# A nanobody against a DUF7479 domain

The target is a DUF7479 domain-containing protein from Thermodesulfobacteriota; the sequence used here may be just one domain of it.

Target sequence: MQRFPELIEKYAGWRCERCNEVLVPGPVRLEYLNVTFDVELPVCPKCAQTLIPEELATGKMLEVERILEDK

The site takes in a strand, a cysteine-containing loop and a nearby helix. The binder is a 124-residue nanobody, numbered sequentially along its chain rather than by an antibody scheme.

Starting binder: QVQLVESGGGLVQAGDSLTLSCAASGRTISNYYMGWFRQHPGKEREFVASIFIDGDNTYYADSVKGRFTISRDDVKNMVYLQMNSLKPEDTAVYYCAARVQRITLDDLYTPMYWGQGTQVTVSS

The predicted pose of the binder on its target:
Amino acid sequence: MQRFPELIEKYAGWRCERCNEVLVPGPVRLEYLNVTFDVELPVCPKCAQTLIPEELATGKMLEVERILEDK
Amino acid sequence: QVQLVESGGGLVQAGDSLTLSCAASGRTISNYYMGWFRQHPGKEREFVASIFIDGDNTYYADSVKGRFTISRDDVKNMVYLQMNSLKPEDTAVYYCAARVQRITLDDLYTPMYWGQGTQVTVSS
């Protein structure tokens, strides 16, 4: 499972807007460019709403590019 | 898409145990966050317990911690809620819920799916 500890720390203490619940690190299956990755992202434990960091959404993370190249 | 059917509800006495089951069909639950919610008469649905796709991460409402246990069996496509030390305050309709945790970056919306509910009544 791919982890992004700096992102988890960046969003520590953020809350789900619908549940007002602190997000926790949770497993998510992310599909990008027809490849599926197991990743750890901030997730609401009460409704499973998942925070997709901008760094992942825009593809600006070197780590995401390395993962895709290894596939 | 995924269909959920709860079972195992009924009338029990305070202090009894009861196991609820949620049978999933249409999709395997291996990619799904699974949860239990309940609705007391005249109130909004409230969170009870949840279990993430890895089966290791579980969460509980404060009112049920230590008494209720959620589990999943992805081979049988089942989710369970073991309810111990039941109280009259646990009387509610219990709903199984699912949300897919397979997310595409070009479509971030994932709806919550719900079962029909099963009644649990705990008499004093």

All structures and binding changes described here are computational predictions, not experimental observations. Each candidate is made from the running best, initially the starting binder, and compared with it.

## CDR1 and CDR3 along the target strand

After S30→G, the binder likely binds as before. Binder S30, in CDR1, hydrogen-bonds to target R29 through its backbone. Glycine keeps that bond, suggesting that the serine side chain contributes little.

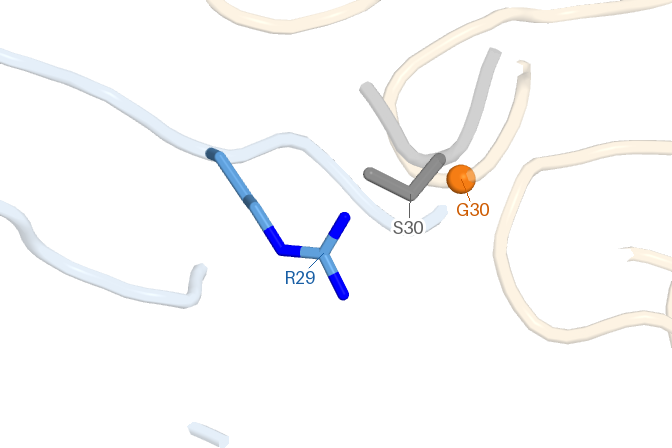
S30→G beside target R29, with the old side chain in gray, the new one in orange and the target in blue. Throughout, dashed lines are the polar contacts of just the one model drawn; the text goes by what most predictions agree on, which may be fewer bonds.

For S30→K, the predicted call is no difference. The backbone bond to target R29 persists, and the long, positive side chain finds no partner. Neither substitution at this position is kept.

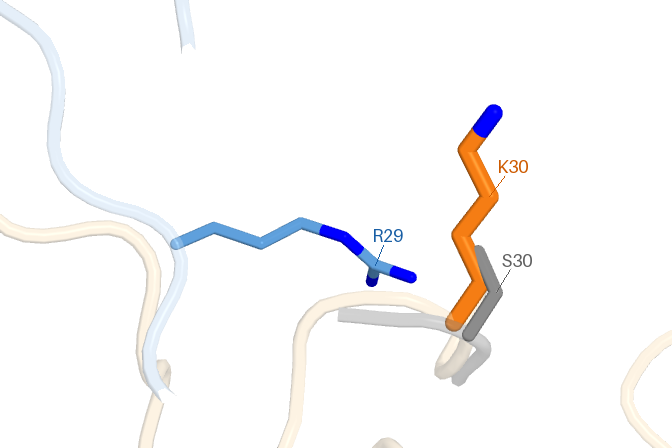
S30→K beside target R29.

I103→Q, applied to this binder, yields predicted binding equivalent to the running best. Binder I103, in CDR3, forms backbone hydrogen bonds with target R29 and E31, while its side chain rests against V28, T50 and I52. Glutamine preserves the bonds and the I52 contact, trading V28 and T50 for L30. The intact backbone pairing may explain why a polar residue is tolerated. The starting binder remains the running best.

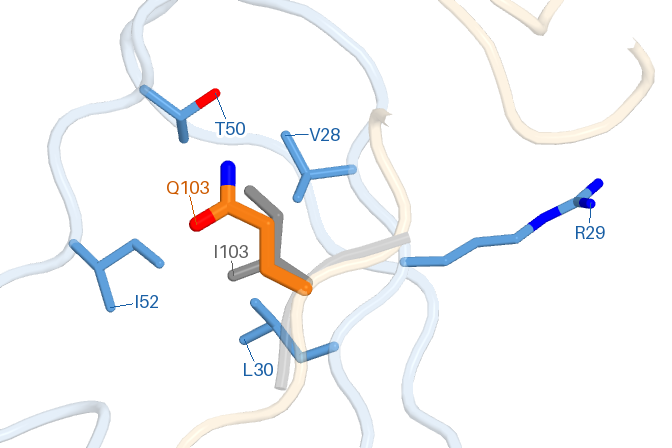
I103→Q among target V28, R29, L30, T50 and I52.

## CDR2 and the surface around the target's prolines

The I53→W/R99→W variant receives a predicted verdict of strongly detrimental. Binder I53, in CDR2, lies against target P27 and R29; binder R99, in CDR3, hydrogen-bonds to the target C47 backbone and touches A48. With both tryptophans, no reliable binding arrangement emerges. Crowding is plausible, but neither substitution can be blamed individually.

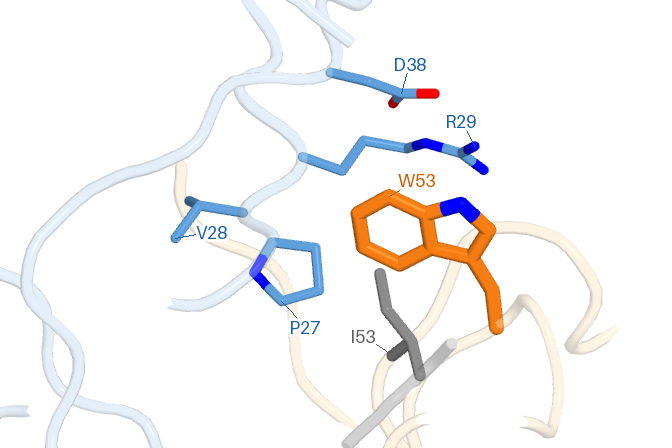
I53→W, one of the paired substitutions, near target P27, V28, R29 and D38.

With I53→M, the binder is expected to bind the target much more readily. Methionine retains target P27 and R29 and also reaches V28. Its flexible, unbranched side chain probably follows the strand's surface better than isoleucine does.

Elsewhere, binder R99 gains a hydrogen bond to target Q49, binder Q101 switches its bond from target T50 to the P27 backbone, and binder S30 releases target R29. The last two changes also accompany the neutral I103→Q, so they are unlikely to explain the gain. This candidate becomes the running best.

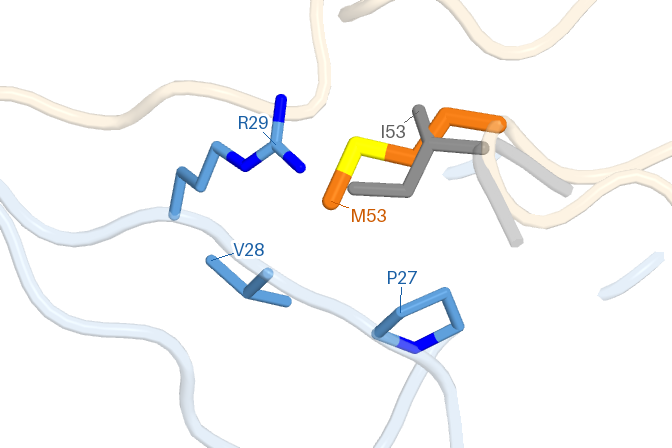
I53→M beside target P27, V28 and R29.

Introduce F52→Y/Y59→Q and what you get is a steep predicted decline in binding. In CDR2, binder F52 covers target V24, G26, P27, V43 and P45, with binder Y59 alongside on V24 and P45. In the variant the binder shifts: Y52 retains only P27, and Q59 just grazes P45. Binder S50 loses its hydrogen bond to the target P45 backbone, and binder M53 leaves target P27 and V28. Adding a hydroxyl and removing a ring may each suit this nonpolar patch poorly, but their effects are not separated.

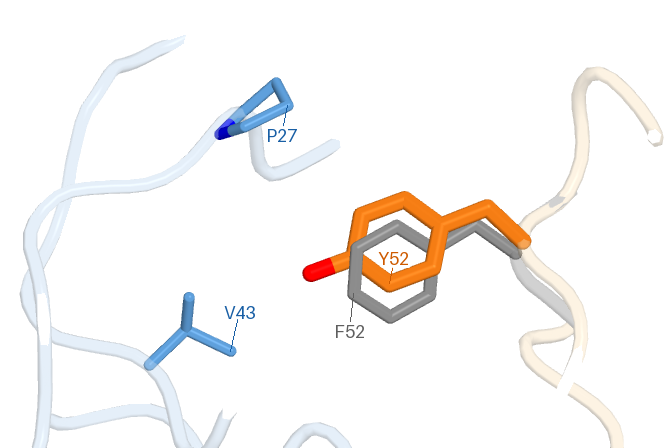
F52→Y near target P27 and V43, with the old binder laid onto the new pose.

## CDR3 between the target's strand and cysteine loop

After Q101→Y, the binder likely binds far more loosely. Binder Q101 pairs backbone to backbone with target R29 and also hydrogen-bonds to the P27 backbone. Tyrosine keeps the pairing and gives up P27, instead leaning against V28 and R29 and adding a bond to R29. Meanwhile, binder N31 loses its bond to target R29, and binder M53 loses target V28. The ring seems to gain contacts at its neighbors' expense.

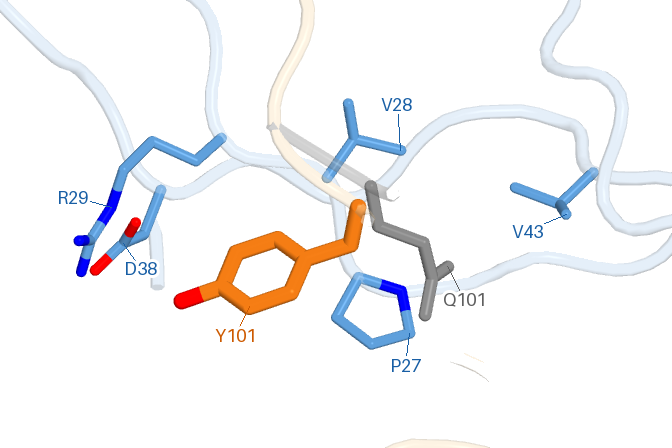
Q101→Y near target P27, V28, R29, D38 and V43.

For F52→V/I103→V, the predicted call is much worse. Both substitutions shorten nonpolar side chains, one over the target's P27/V43/P45 patch and the other against its V28, L30, T50 and I52. The complex cannot be modelled with confidence. Since position 103 tolerates glutamine, suspicion falls on the missing ring at 52, although neither valine is tested alone.

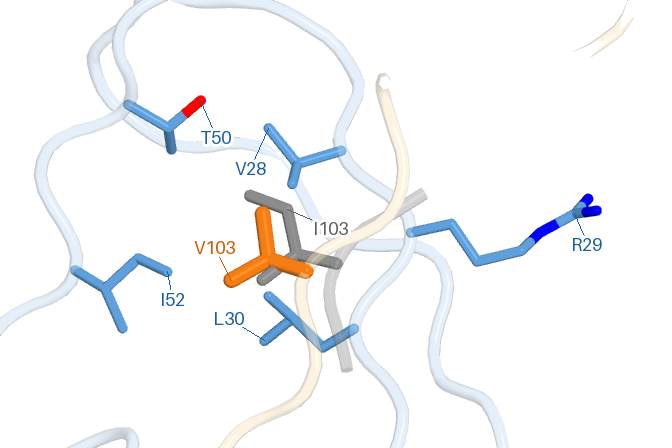
I103→V, one of the paired substitutions, among target V28, R29, L30, T50 and I52.

R99→Y, applied to this binder, yields a far looser predicted binder of the target. Arginine hydrogen-bonds to the target C47 backbone and to Q49. Tyrosine still touches C47 and A48 but bonds to the K46 backbone instead. Binder Y33, in CDR1, loses its own hold on target K46 and C47 and turns toward P27 and V43. The new ring apparently displaces a residue that already fits this loop.

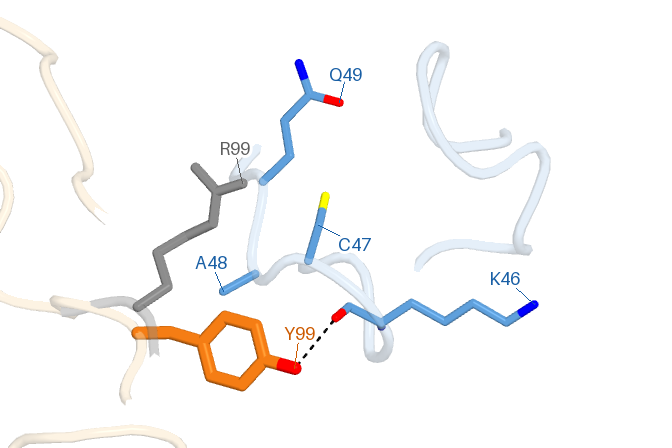
R99→Y beside target K46, C47, A48 and Q49.

The Q101→L variant receives a predicted verdict of beneficial. Leucine keeps the backbone pairing with target R29 but cannot make glutamine's bond to P27. Farther along CDR3, binder L105 gains contact with target L30 and the helix residues A57 and M61. There are losses too: binder F52 leaves target V24 and G26, and binder R99 releases target Q49. Leucine shows no side-chain contact that explains the gain, so it may help CDR3 settle into place. It joins M53 in the running best.

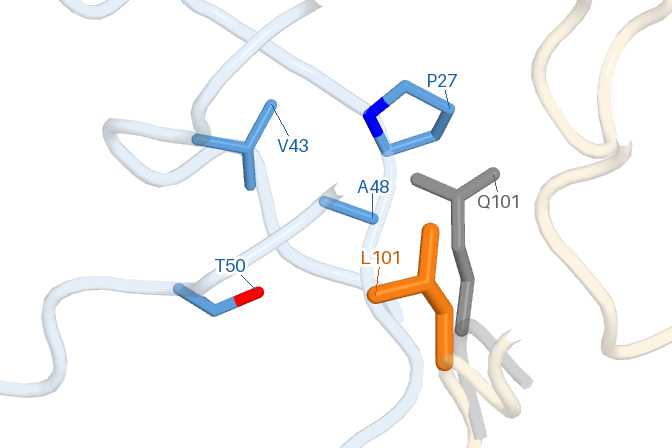
Q101→L near target P27, V43, A48 and T50.

## The rim of the interface

With S30→E/D54→N, the binder is expected to bind the target less readily. Position 30 now has no stable target contact as either serine or glutamate. In CDR2, binder D54 touches target P27, and asparagine loses that contact. Given the earlier tolerance at 30, position 54 is the likelier cause, but the pair leaves this unresolved.

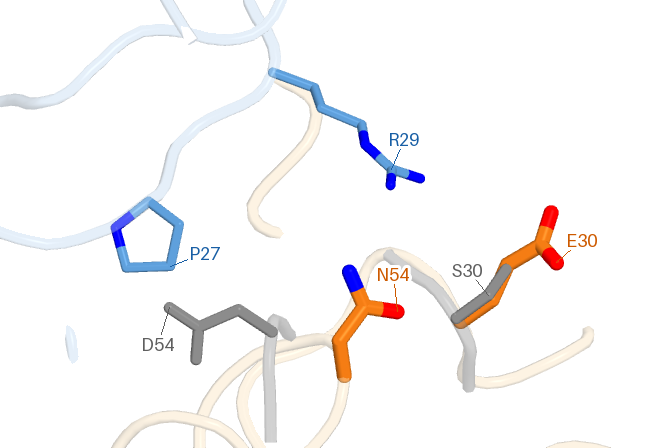
S30→E/D54→N near target P27 and R29.

Introduce L108→R and what you get is a large predicted drop in binding. Binder L108, in CDR3, only brushes target I52, whereas arginine presses against it. However, binder R102 loses its salt bridge to target E31, binder L105 loses its backbone bond to the same residue, and binder D106 leaves target Y32. A long, charged side chain here may distort CDR3 enough to loosen it from the strand.

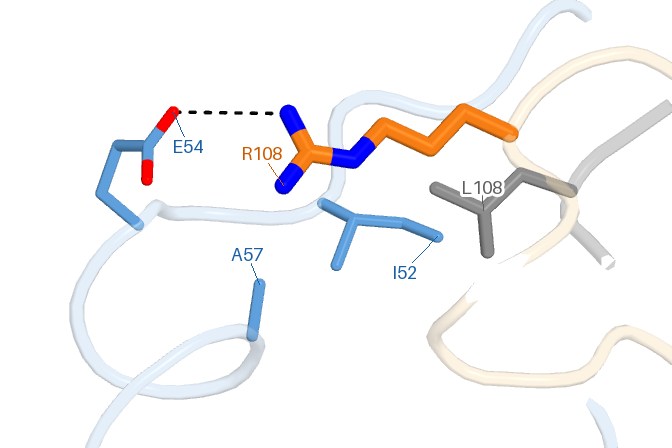
L108→R near target I52, E54 and A57.

## The base of CDR3

After L101→W, the binder likely binds far more loosely. Tryptophan spreads across target V28, R29, L30 and A48, bonds to the A48 backbone, and moves its own backbone pairing from R29 to E31. Binder I103 loses target V28, T50 and its backbone bond to R29. The bulky ring appears to push CDR3 out of register with the strand.

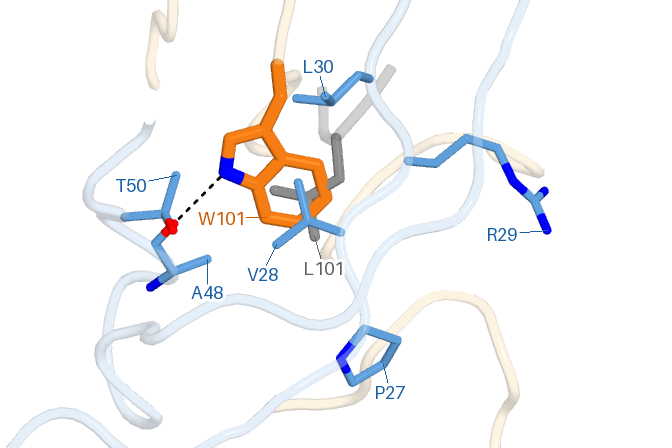
L101→W among target P27, V28, R29, L30, A48 and T50, with the old binder laid onto the new pose.

For L101→F, the predicted call is much worse. Phenylalanine keeps the backbone pairing with target R29 and adds contact with V28 and R29. As with tyrosine, binder M53 loses target V28. Binder R102 also comes close to target R29, bringing positive charges together. Every aromatic tried at 101 fares badly, which suggests a limit on bulk rather than on polarity.

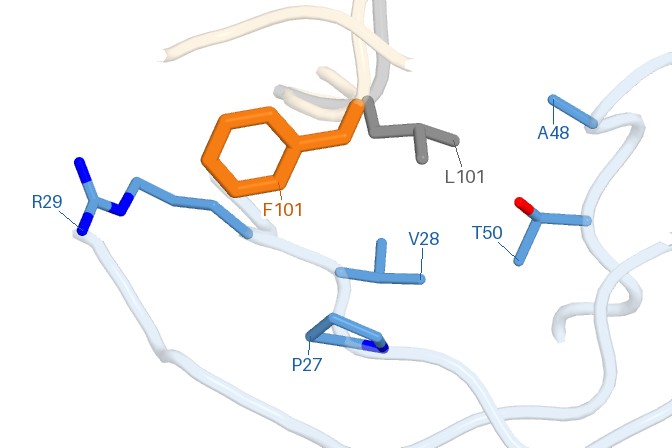
L101→F near target P27, V28, R29, A48 and T50.

R99→K, applied to this binder, yields much weaker predicted binding. Lysine preserves the charge, the bond to the target C47 backbone and the contact with A48, so its own contacts do not explain the loss. Elsewhere, binder Y33 loses target C47, binder F52 loses target P45, and binder L105 loses target L30. Arginine's longer reach and flat guanidinium group may position its neighbors in a way that neither lysine nor tyrosine can.

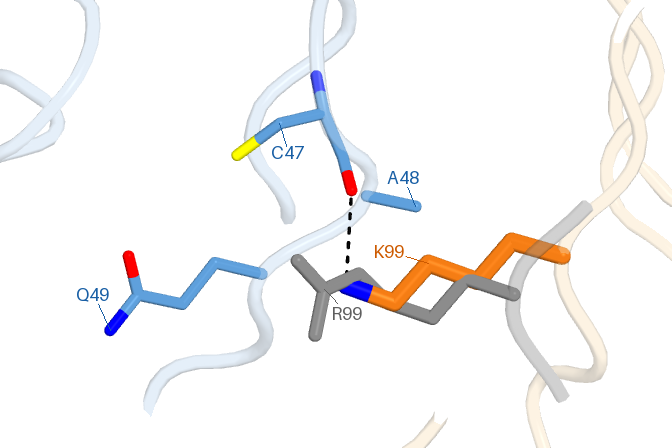
R99→K beside target C47, A48 and Q49.

## The tip of CDR3

The T104→R/D106→E variant receives a predicted verdict of beneficial. Binder position 104 only skims target E31 before and after, and binder position 106 stays against target Y32. Arginine could be attracted to E31, and the longer glutamate could sit better on Y32, but the contacts show no new interaction and neither substitution is isolated. Both enter the running best.

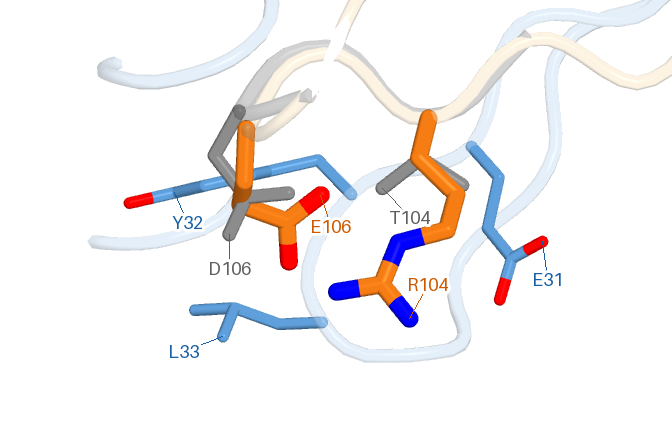
T104→R/D106→E near target E31, Y32 and L33.

## CDR1 against the cysteine loop

With Y33→D, the binder is expected to bind the target far less readily. Binder Y33 lies across target K46, C47 and A48 and hydrogen-bonds to the K46 backbone. With aspartate, no dependable complex is obtained. A short carboxylate probably cannot replace the ring's surface or its hydroxyl donor, even with a target lysine nearby. The running best stands.

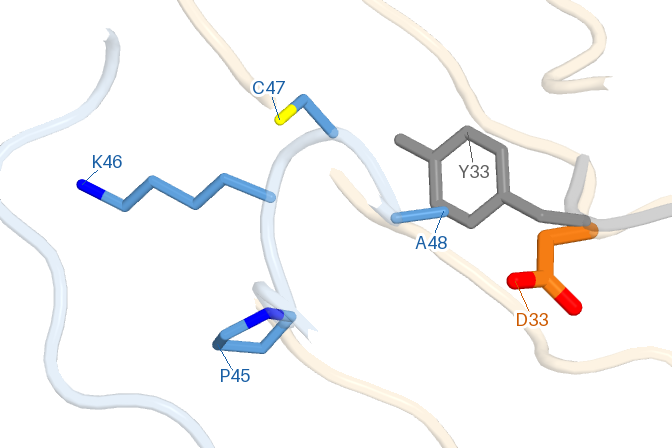
Y33→D near target P45, K46, C47 and A48, with the variant laid onto the earlier design's pose.

## The whole interface

The best design overall carries I53→M/Q101→L/T104→R/D106→E. Its interface is modelled with confidence, and its predicted binding is far better than that of the starting binder.

Final binder: QVQLVESGGGLVQAGDSLTLSCAASGRTISNYYMGWFRQHPGKEREFVASIFMDGDNTYYADSVKGRFTISRDDVKNMVYLQMNSLKPEDTAVYYCAARVLRIRLEDLYTPMYWGQGTQVTVSS

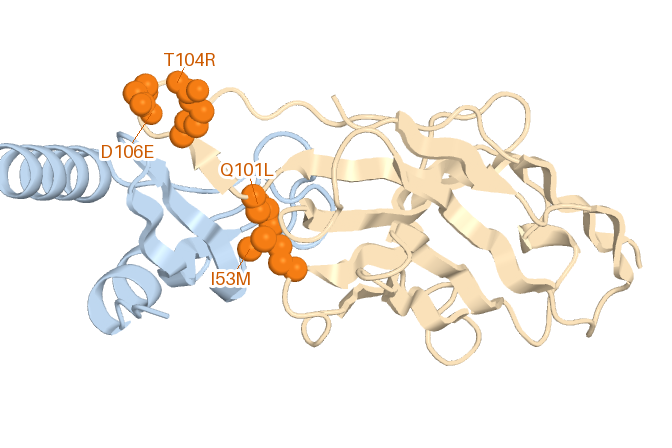
The final complex, with the target in pale blue, the binder in pale orange and the side chains that differ from the start as orange spheres.

Along the target strand, the predictions favor backbone pairing of binder residues 101, 103 and 105 with target R29 and E31. They favor flexible methionine at binder 53 against target P27 and V28, and leucine at binder 101. Binder R102 supplies a salt bridge to target E31, while binder L105 reaches the target helix. Binder R104 and E106 are favored as a pair.

Around the target's P45–A48 loop, the predictions favor keeping the binder's Y33 ring and, specifically, arginine at 99. Binder F52 and Y59 appear worth preserving as aromatic cover for the adjoining nonpolar patch, and D54 as a contact to target P27, though this evidence comes from paired substitutions. Binder 30 accepts glycine or lysine, and binder 103 accepts glutamine.

The predictions disfavor aromatics at binder 101, lysine or tyrosine at 99, aspartate at 33 and arginine at 108. Above all, they disfavor side chains that add contacts of their own while pulling their neighbors off the target.